# Substitutions in a nanobody designed against a DUF4136 domain-containing protein

The target was a DUF4136 domain-containing protein from Pseudomonadota.

Target sequence: MLLAPAAVAHSPWGQYTVYRQKHLLILSSKTDPDSYPYSEVLVDAINREEPRAKARAARAKNIDRCYNLILTNQMQFMLLPRQTTNAMRENTGQFSDREALPIKTMYEFGNLVLSVRSDMEDNIVRVVTYSILEQLDKLPNASNPEEMLKIDSVHGESLTAIRKFLAEHRKS

Starting nanobody (VHH), numbered sequentially along the chain: EVQLVESGGGLVQPGRSLTLSCAASGFTVSDALMGWYRQAPGKQRELVAAIVRDATAYADSVKGRFTISRDNAKNSIYLQMNSLRPEDTALYYCAAYELGGTADYWGQGTQVTVSS

Folding the sequences together gives this model.
């Protein structure tokens, strides 16, 4: 059912909870010692700026389960090391005999990559990326926004948010 | 009234260890995202370690050398700094970010100087 856009609040999260989940879930692997603890810091930063996301960290038992949950669209956001994320997206290494995941990069935090399925709603990607940008000082190793513009795998709506942020904060 | 009071800074030789403490009053440390920041002269302040609930995160420059911890009974957090290097020389601040709110709290800082 499509809702009329008129007097209803223009929050992307209302549609998200109807079609996806009650919470923005960021998936990580229990076998990676860095990604789950970082994801707990990340969801709090997102929620501080965008409390309607009700973001929560989720973790799967291992990397293969992360892959399958994203592939089958049971989960849409993932935080894992760069090498693993690249292998999933490009079907290389341990994933060379498996289907490439349809994921794009949202942001990077040192060696950790936040990625999202390419079929995620554009406004969700844009809002979540912007919320991260407003909270960079609370996120260890967060990449400089200008460096993110150089990464080919970045989602187009993440690039939109990054360019908007840089335009609004280009005064130093 | 909320206060964060850092202690434990000092002058140490490279390779040695220090433990910083941050005692909190006016709120409960387990209800906040707590962080240690540092600022060297002429540089921007950087977050080196964060703790929330049972999760920790570290800047790459200190990972494996520094450990953040929390003691709920003492309403305090700590930063164990091992294998100190001259580039760790900075004023170290404790910060708290209230979960479910927008309040930010900062300590006055404690100086760490790593020099021969």

All structures and binding changes came from a structure prediction model's assessment of each variant, and none was measured.

## Step 1: Leu33 to Lys

In the presence of Leu33 to Lys in the binder's CDR1, predicted binding appeared diminished. Leu33 had only grazed target Val41 and Asp44. The lysine packed against Asp44 but formed no salt bridge, despite the opposite charges.

The pose also shifted. Binder Tyr37 lost its hydrogen bond to the backbone of target Asp137, while target Asp44 lost its salt bridge with binder Arg53 and its packing with binder Leu99. These losses probably outweighed the new contact, and the starting design remained the incumbent, the best design so far.

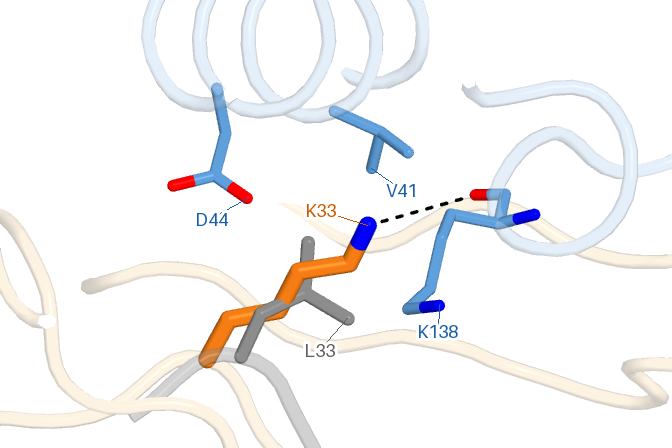
Leu33 to Lys, with the old side chain in gray, the new one in orange, and target Val41, Asp44 and Lys138 in blue. Dashes in these pictures mark polar contacts in a single prediction; the description keeps to bonds found in a majority of the models.

## Step 2: Asp104 to Trp

Bearing the Asp104 to Trp substitution in CDR3, the binder was predicted to bind far less strongly. Asp104 had formed a salt bridge with Arg48, on a target helix. With tryptophan, the binder could not be placed reliably, so its contacts were uncertain. Exchanging a small acid for a bulky, neutral ring plausibly removed the attraction and crowded the site.

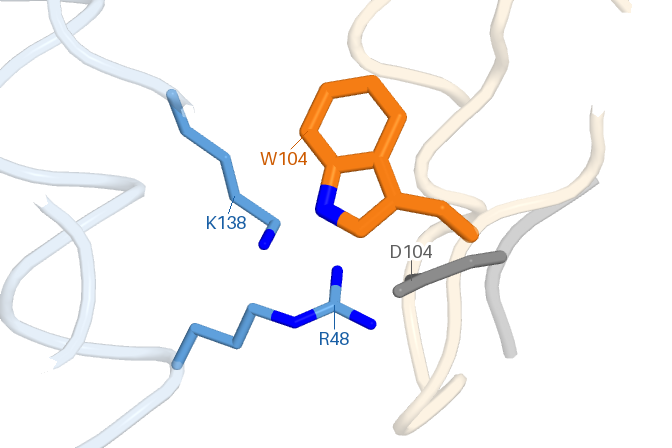
Asp104 to Trp, laid onto the earlier design's pose, with target Arg48 and Lys138.

## Step 3: Tyr97 to Trp

Tyr97 to Trp in the binder's CDR3, when compared with the incumbent, produced looser predicted binding. Both rings rested against target Arg48 and Lys138, whose long, positively charged side chains suit an aromatic face. However, binder Leu99 no longer packed against target Asp44, suggesting that the larger ring was accommodated at some cost to the rest of the loop.

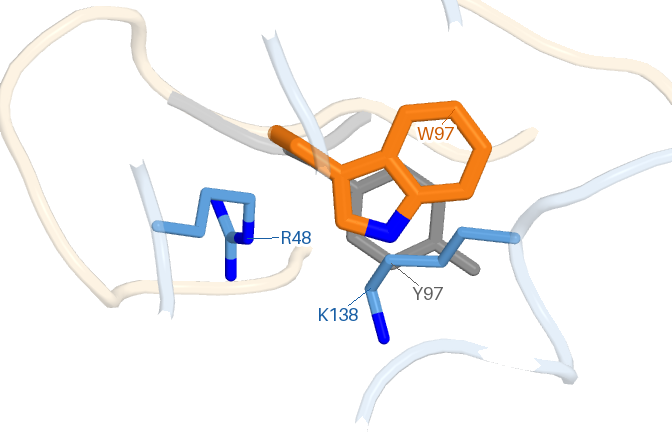
Tyr97 to Trp beside target Arg48 and Lys138.

## Step 4: Asp104 to Met

With Asp104 to Met in place, the binder underperformed the incumbent by a wide margin in the prediction. No dependable binding orientation emerged. Methionine is slimmer and more flexible than tryptophan but equally unable to form the salt bridge with target Arg48, which pointed to the missing charge as a shared cause.

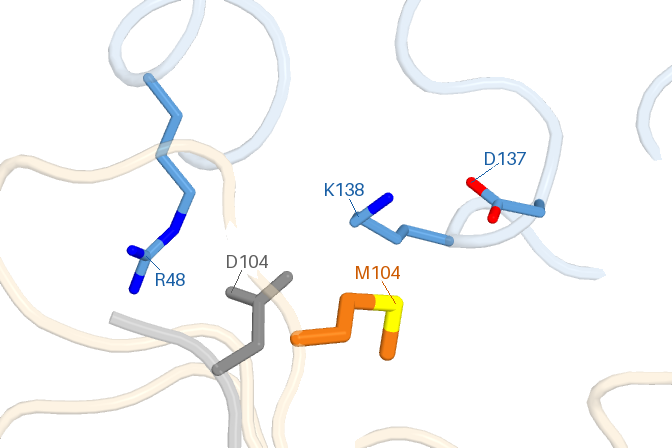
Asp104 to Met with target Arg48, Asp137 and Lys138.

## Step 5: Ala57 to Ser

In the presence of Ala57 to Ser in CDR2, modelled binding appeared greatly diminished. The alanine methyl group had nestled against target Tyr38 and Pro140, whereas the serine variant had no well-defined placement. A hydroxyl is costly to bury without a hydrogen-bond partner, which may explain why this largely nonpolar patch was sensitive to so small a change.

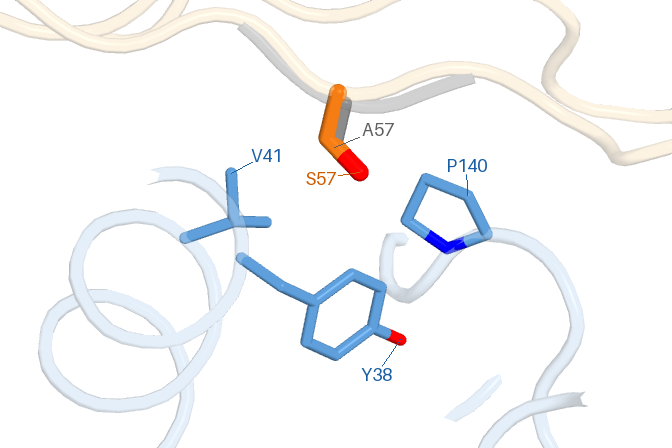
Ala57 to Ser with target Tyr38, Val41 and Pro140.

## Step 6: Gly101 to Tyr

Bearing the Gly101 to Tyr substitution in CDR3, the binder was expected to bind less strongly. Glycine had scarcely reached target Arg48, and tyrosine packed against it. Arg48 also gained packing with binder Leu33 and a hydrogen bond to the backbone of binder Tyr97, while binder Ala50 met target Pro140.

In exchange, Arg48 lost its salt bridge with binder Asp104 and its hydrogen bond to the backbone of binder Thr102, and binder Leu99 left target Asp44. The new contacts apparently did not compensate for those they displaced.

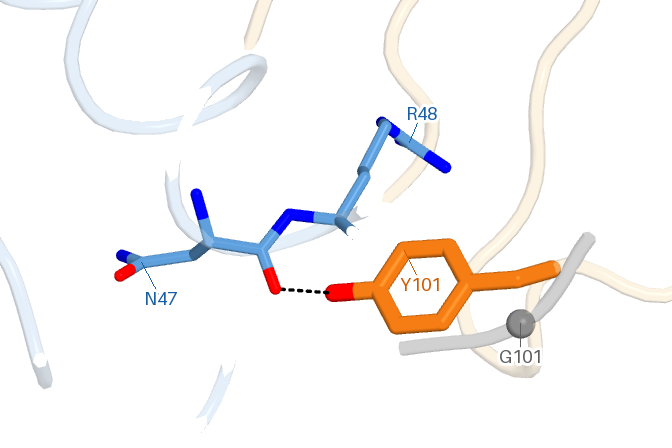
Gly101 to Tyr, with the old binder laid onto the new pose, beside target Asn47 and Arg48.

## Step 7: Tyr97 to Arg

Tyr97 to Arg in the binder, when compared with the incumbent, produced much looser computed binding. The geometry of the complex became uncertain. Tyrosine had lain against target Arg48 and Lys138, so an arginine in its place would probably have been repelled by both.

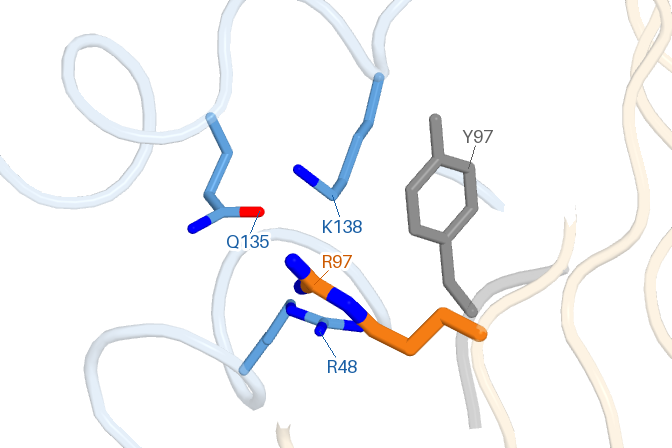
Tyr97 to Arg, laid onto the earlier design's pose, with target Arg48, Gln135 and Lys138.

## Step 8: Asp104 to Ala

With Asp104 to Ala in place, the binder was predicted to underperform the incumbent. The salt bridge with target Arg48 disappeared, alanine made no consistent contact of its own, and binder Leu99 lost its packing against target Asp44. The penalty was smaller than with tryptophan or methionine, suggesting that losing the charge was harmful in itself and that a larger replacement added to the harm.

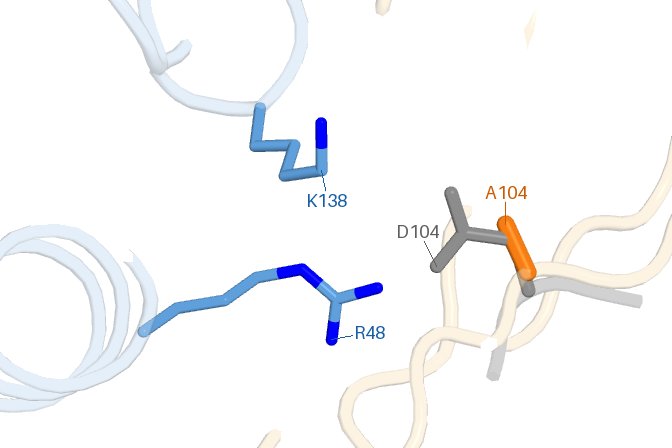
Asp104 to Ala beside target Arg48 and Lys138.

## Step 9: Tyr97 to Lys

In the presence of Tyr97 to Lys, predicted binding appeared sharply diminished. The binder could not be positioned with confidence. Like arginine, lysine removed the ring that had packed against target Arg48 and Lys138, and presumably brought an unfavorable positive charge near them.

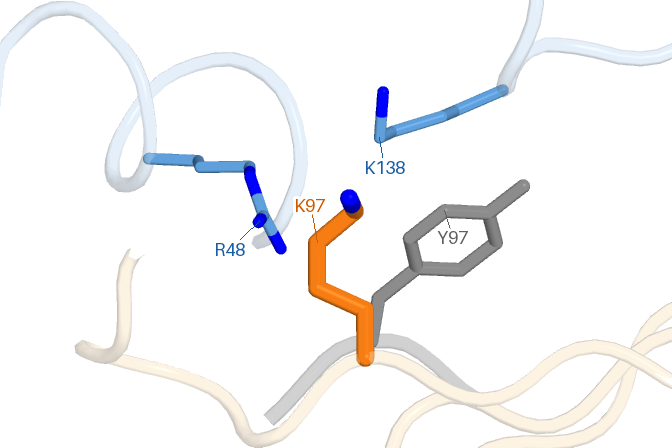
Tyr97 to Lys, laid onto the earlier design's pose, with target Arg48 and Lys138.

## Step 10: Asp104 to Arg

Bearing the Asp104 to Arg substitution, the binder was modelled as binding far less strongly. It adopted no reliable pose. Reversing the charge probably turned the attraction to target Arg48 into repulsion while also adding bulk. The starting design was still the incumbent.

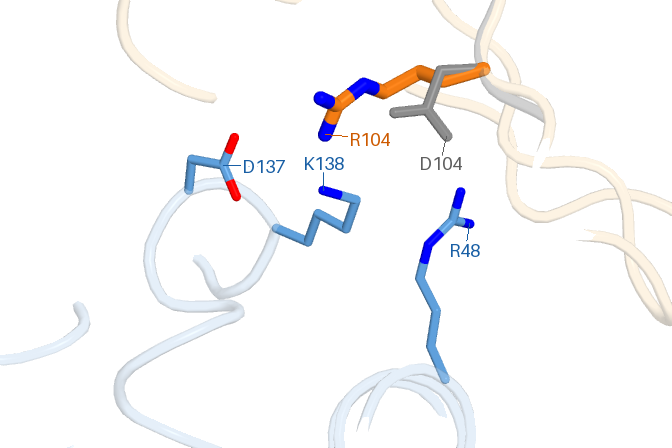
Asp104 to Arg, laid onto the earlier design's pose, with target Arg48, Asp137 and Lys138.

## Step 11: Ala55 to Ser

Ala55 to Ser in the binder's CDR2, when compared with the incumbent, produced tighter predicted binding, and the substitution was carried forward. Serine packed against target Pro37 and Glu40 just as alanine had, and binder Leu33 now packed against target Val41.

These contacts did not clearly explain the gain. A hydroxyl may have been better suited to the neighborhood of charged Glu40 than to the less polar surroundings of binder position 57, where the same exchange had been damaging.

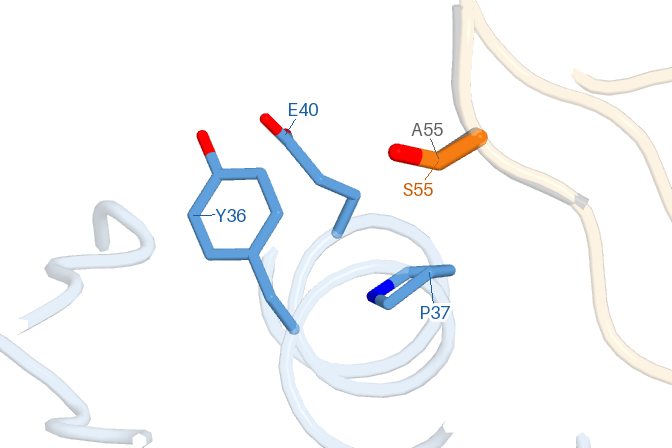
Ala55 to Ser with target Tyr36, Pro37 and Glu40.

## Step 12: Leu33 to Arg

With Leu33 to Arg in place, the binder outperformed the incumbent in predicted binding and replaced it, now carrying both Arg33 and Ser55. Leucine had simply packed against target Val41. Arginine formed a salt bridge with target Asp44 and a hydrogen bond to the backbone of target Lys138, linking a helix and a loop.

Charge alone was an unlikely explanation, because lysine had been unfavorable here, albeit before Ser55 was introduced. Arginine's longer reach and broad guanidinium group, which donates hydrogen bonds in several directions, probably let it engage both partners.

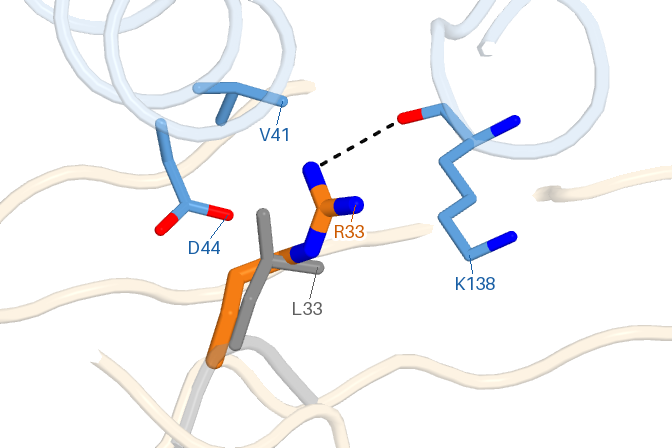
Leu33 to Arg with target Val41, Asp44 and Lys138.

## Step 13: Arg33 to Tyr

In the presence of Arg33 to Tyr, computed binding appeared greatly diminished, and Arg33 was retained. Tyrosine kept the hydrogen bond to the backbone of target Lys138 and packed against that residue and target Val41, but the salt bridge with target Asp44 was gone. Val41 also exchanged its contact with binder Ala50 for one with Ala57, and binder Val52 parted from target Glu40. The hydrogen bond and added packing therefore seemed unable to replace the charge pairing.

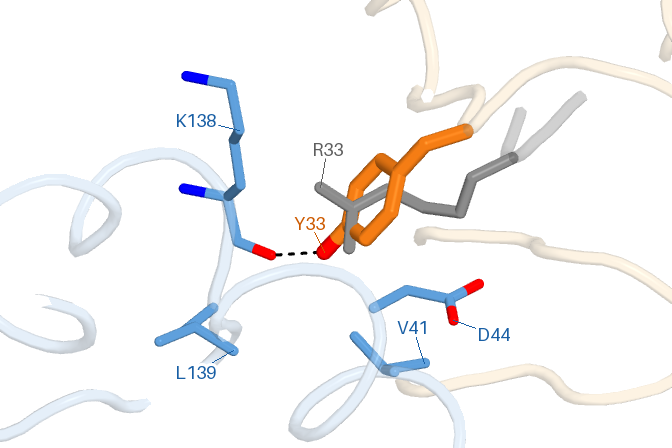
Arg33 to Tyr with target Val41, Asp44, Lys138 and Leu139.

## Step 14: Tyr97 to Glu

Bearing the Tyr97 to Glu substitution, the binder was predicted to bind much less strongly. An acid might have complemented target Arg48 and Lys138, yet no trustworthy arrangement of the complex resulted. Both positive and negative replacements had now been heavily penalized, and tryptophan less so, suggesting that this position depended chiefly on aromatic packing.

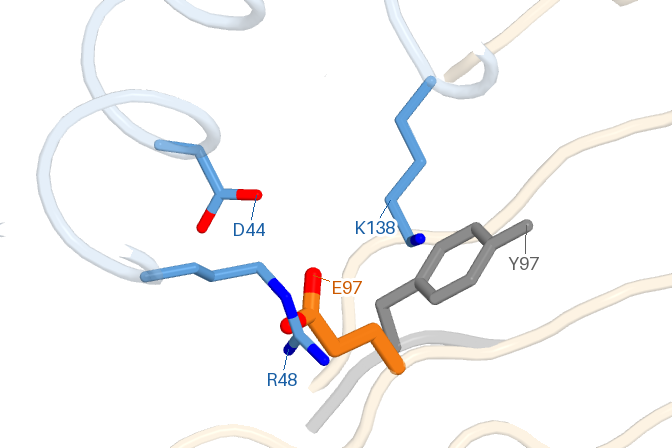
Tyr97 to Glu, laid onto the earlier design's pose, with target Asp44, Arg48 and Lys138.

## Step 15: Asp104 to Gln

Asp104 to Gln in the binder, when compared with the incumbent, produced far looser modelled binding. In this incumbent, Asp104 formed salt bridges with both target Arg48 and Lys138, whereas glutamine left the binder's placement in doubt. A longer, neutral amide apparently could not stand in for the carboxylate, despite its ability to form hydrogen bonds.

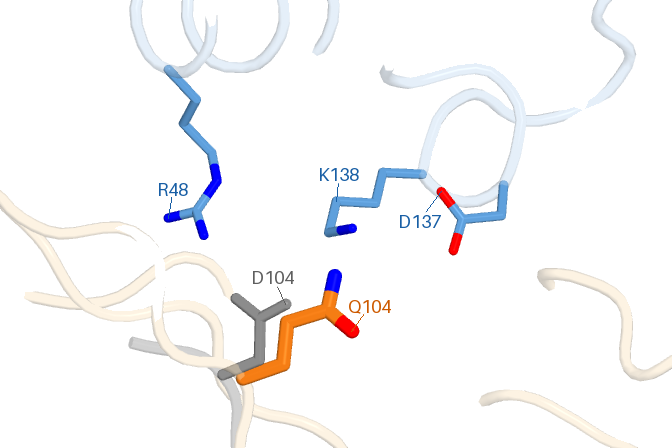
Asp104 to Gln, laid onto the earlier design's pose, with target Arg48, Asp137 and Lys138.

## Step 16: Glu98 to Pro

With Glu98 to Pro in place in CDR3, the binder was predicted to outperform the incumbent, and the substitution was kept. Despite its charge, glutamate had made only marginal contact with target Arg48. With proline, the backbone at this position accepted a hydrogen bond from Arg48, and binder Arg53 gained a hydrogen bond to the backbone of target Glu40. Proline restricts backbone rotation and may have held CDR3 in a shape that presented its carbonyl to Arg48.

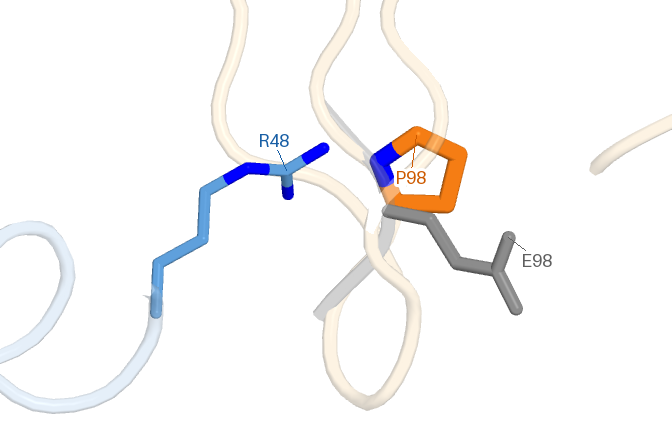
Glu98 to Pro beside target Arg48.

## Leu33 to Arg, Ala55 to Ser and Glu98 to Pro combined

The best design overall carried these three substitutions, and its predicted binding was far better than that of the starting nanobody. Its interface was modelled with confidence.

Final sequence: EVQLVESGGGLVQPGRSLTLSCAASGFTVSDARMGWYRQAPGKQRELVAAIVRDSTAYADSVKGRFTISRDNAKNSIYLQMNSLRPEDTALYYCAAYPLGGTADYWGQGTQVTVSS

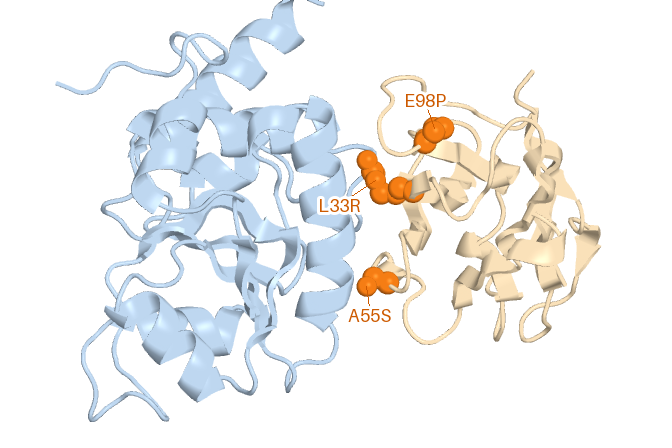
The whole final complex, with the target in pale blue, the binder in pale orange and the side chains that differ from the start as orange spheres.

## What the predictions favored

The predictions favored a CDR3 organized around target Arg48 and Lys138. In the final design, binder Tyr97 packed against both and binder Asp104 paired with both charges, while the backbones of binder Pro98, Gly101, Thr102 and Ala103 formed hydrogen bonds with Arg48. The preferred combination was a tyrosine-sized ring at 97, proline at 98, glycine at 101 and a short acid at 104.

The target's acidic residues were met by basic side chains: binder Arg33 paired with target Asp44, binder Arg53 with target Glu40, and binder Lys63 with target Asp34. Of these, only position 33 was varied, and arginine was preferred to leucine, lysine and tyrosine. In CDR2, serine was favored at 55 and nonpolar alanine at 57.

The target loop from Asp137 to Asn141 also met binder residues that were never varied, so their importance was inferred from contacts alone. Binder Leu47 supplied hydrophobic packing, and Tyr37, Asp60 and the Tyr58 backbone supplied hydrogen bonds.

In the binder, the predictions disfavored neutral or positive replacements at 104, a charge or a larger ring at 97, a hydroxyl at 57, and aromatic packing at 33 or 101 gained at the expense of a salt bridge.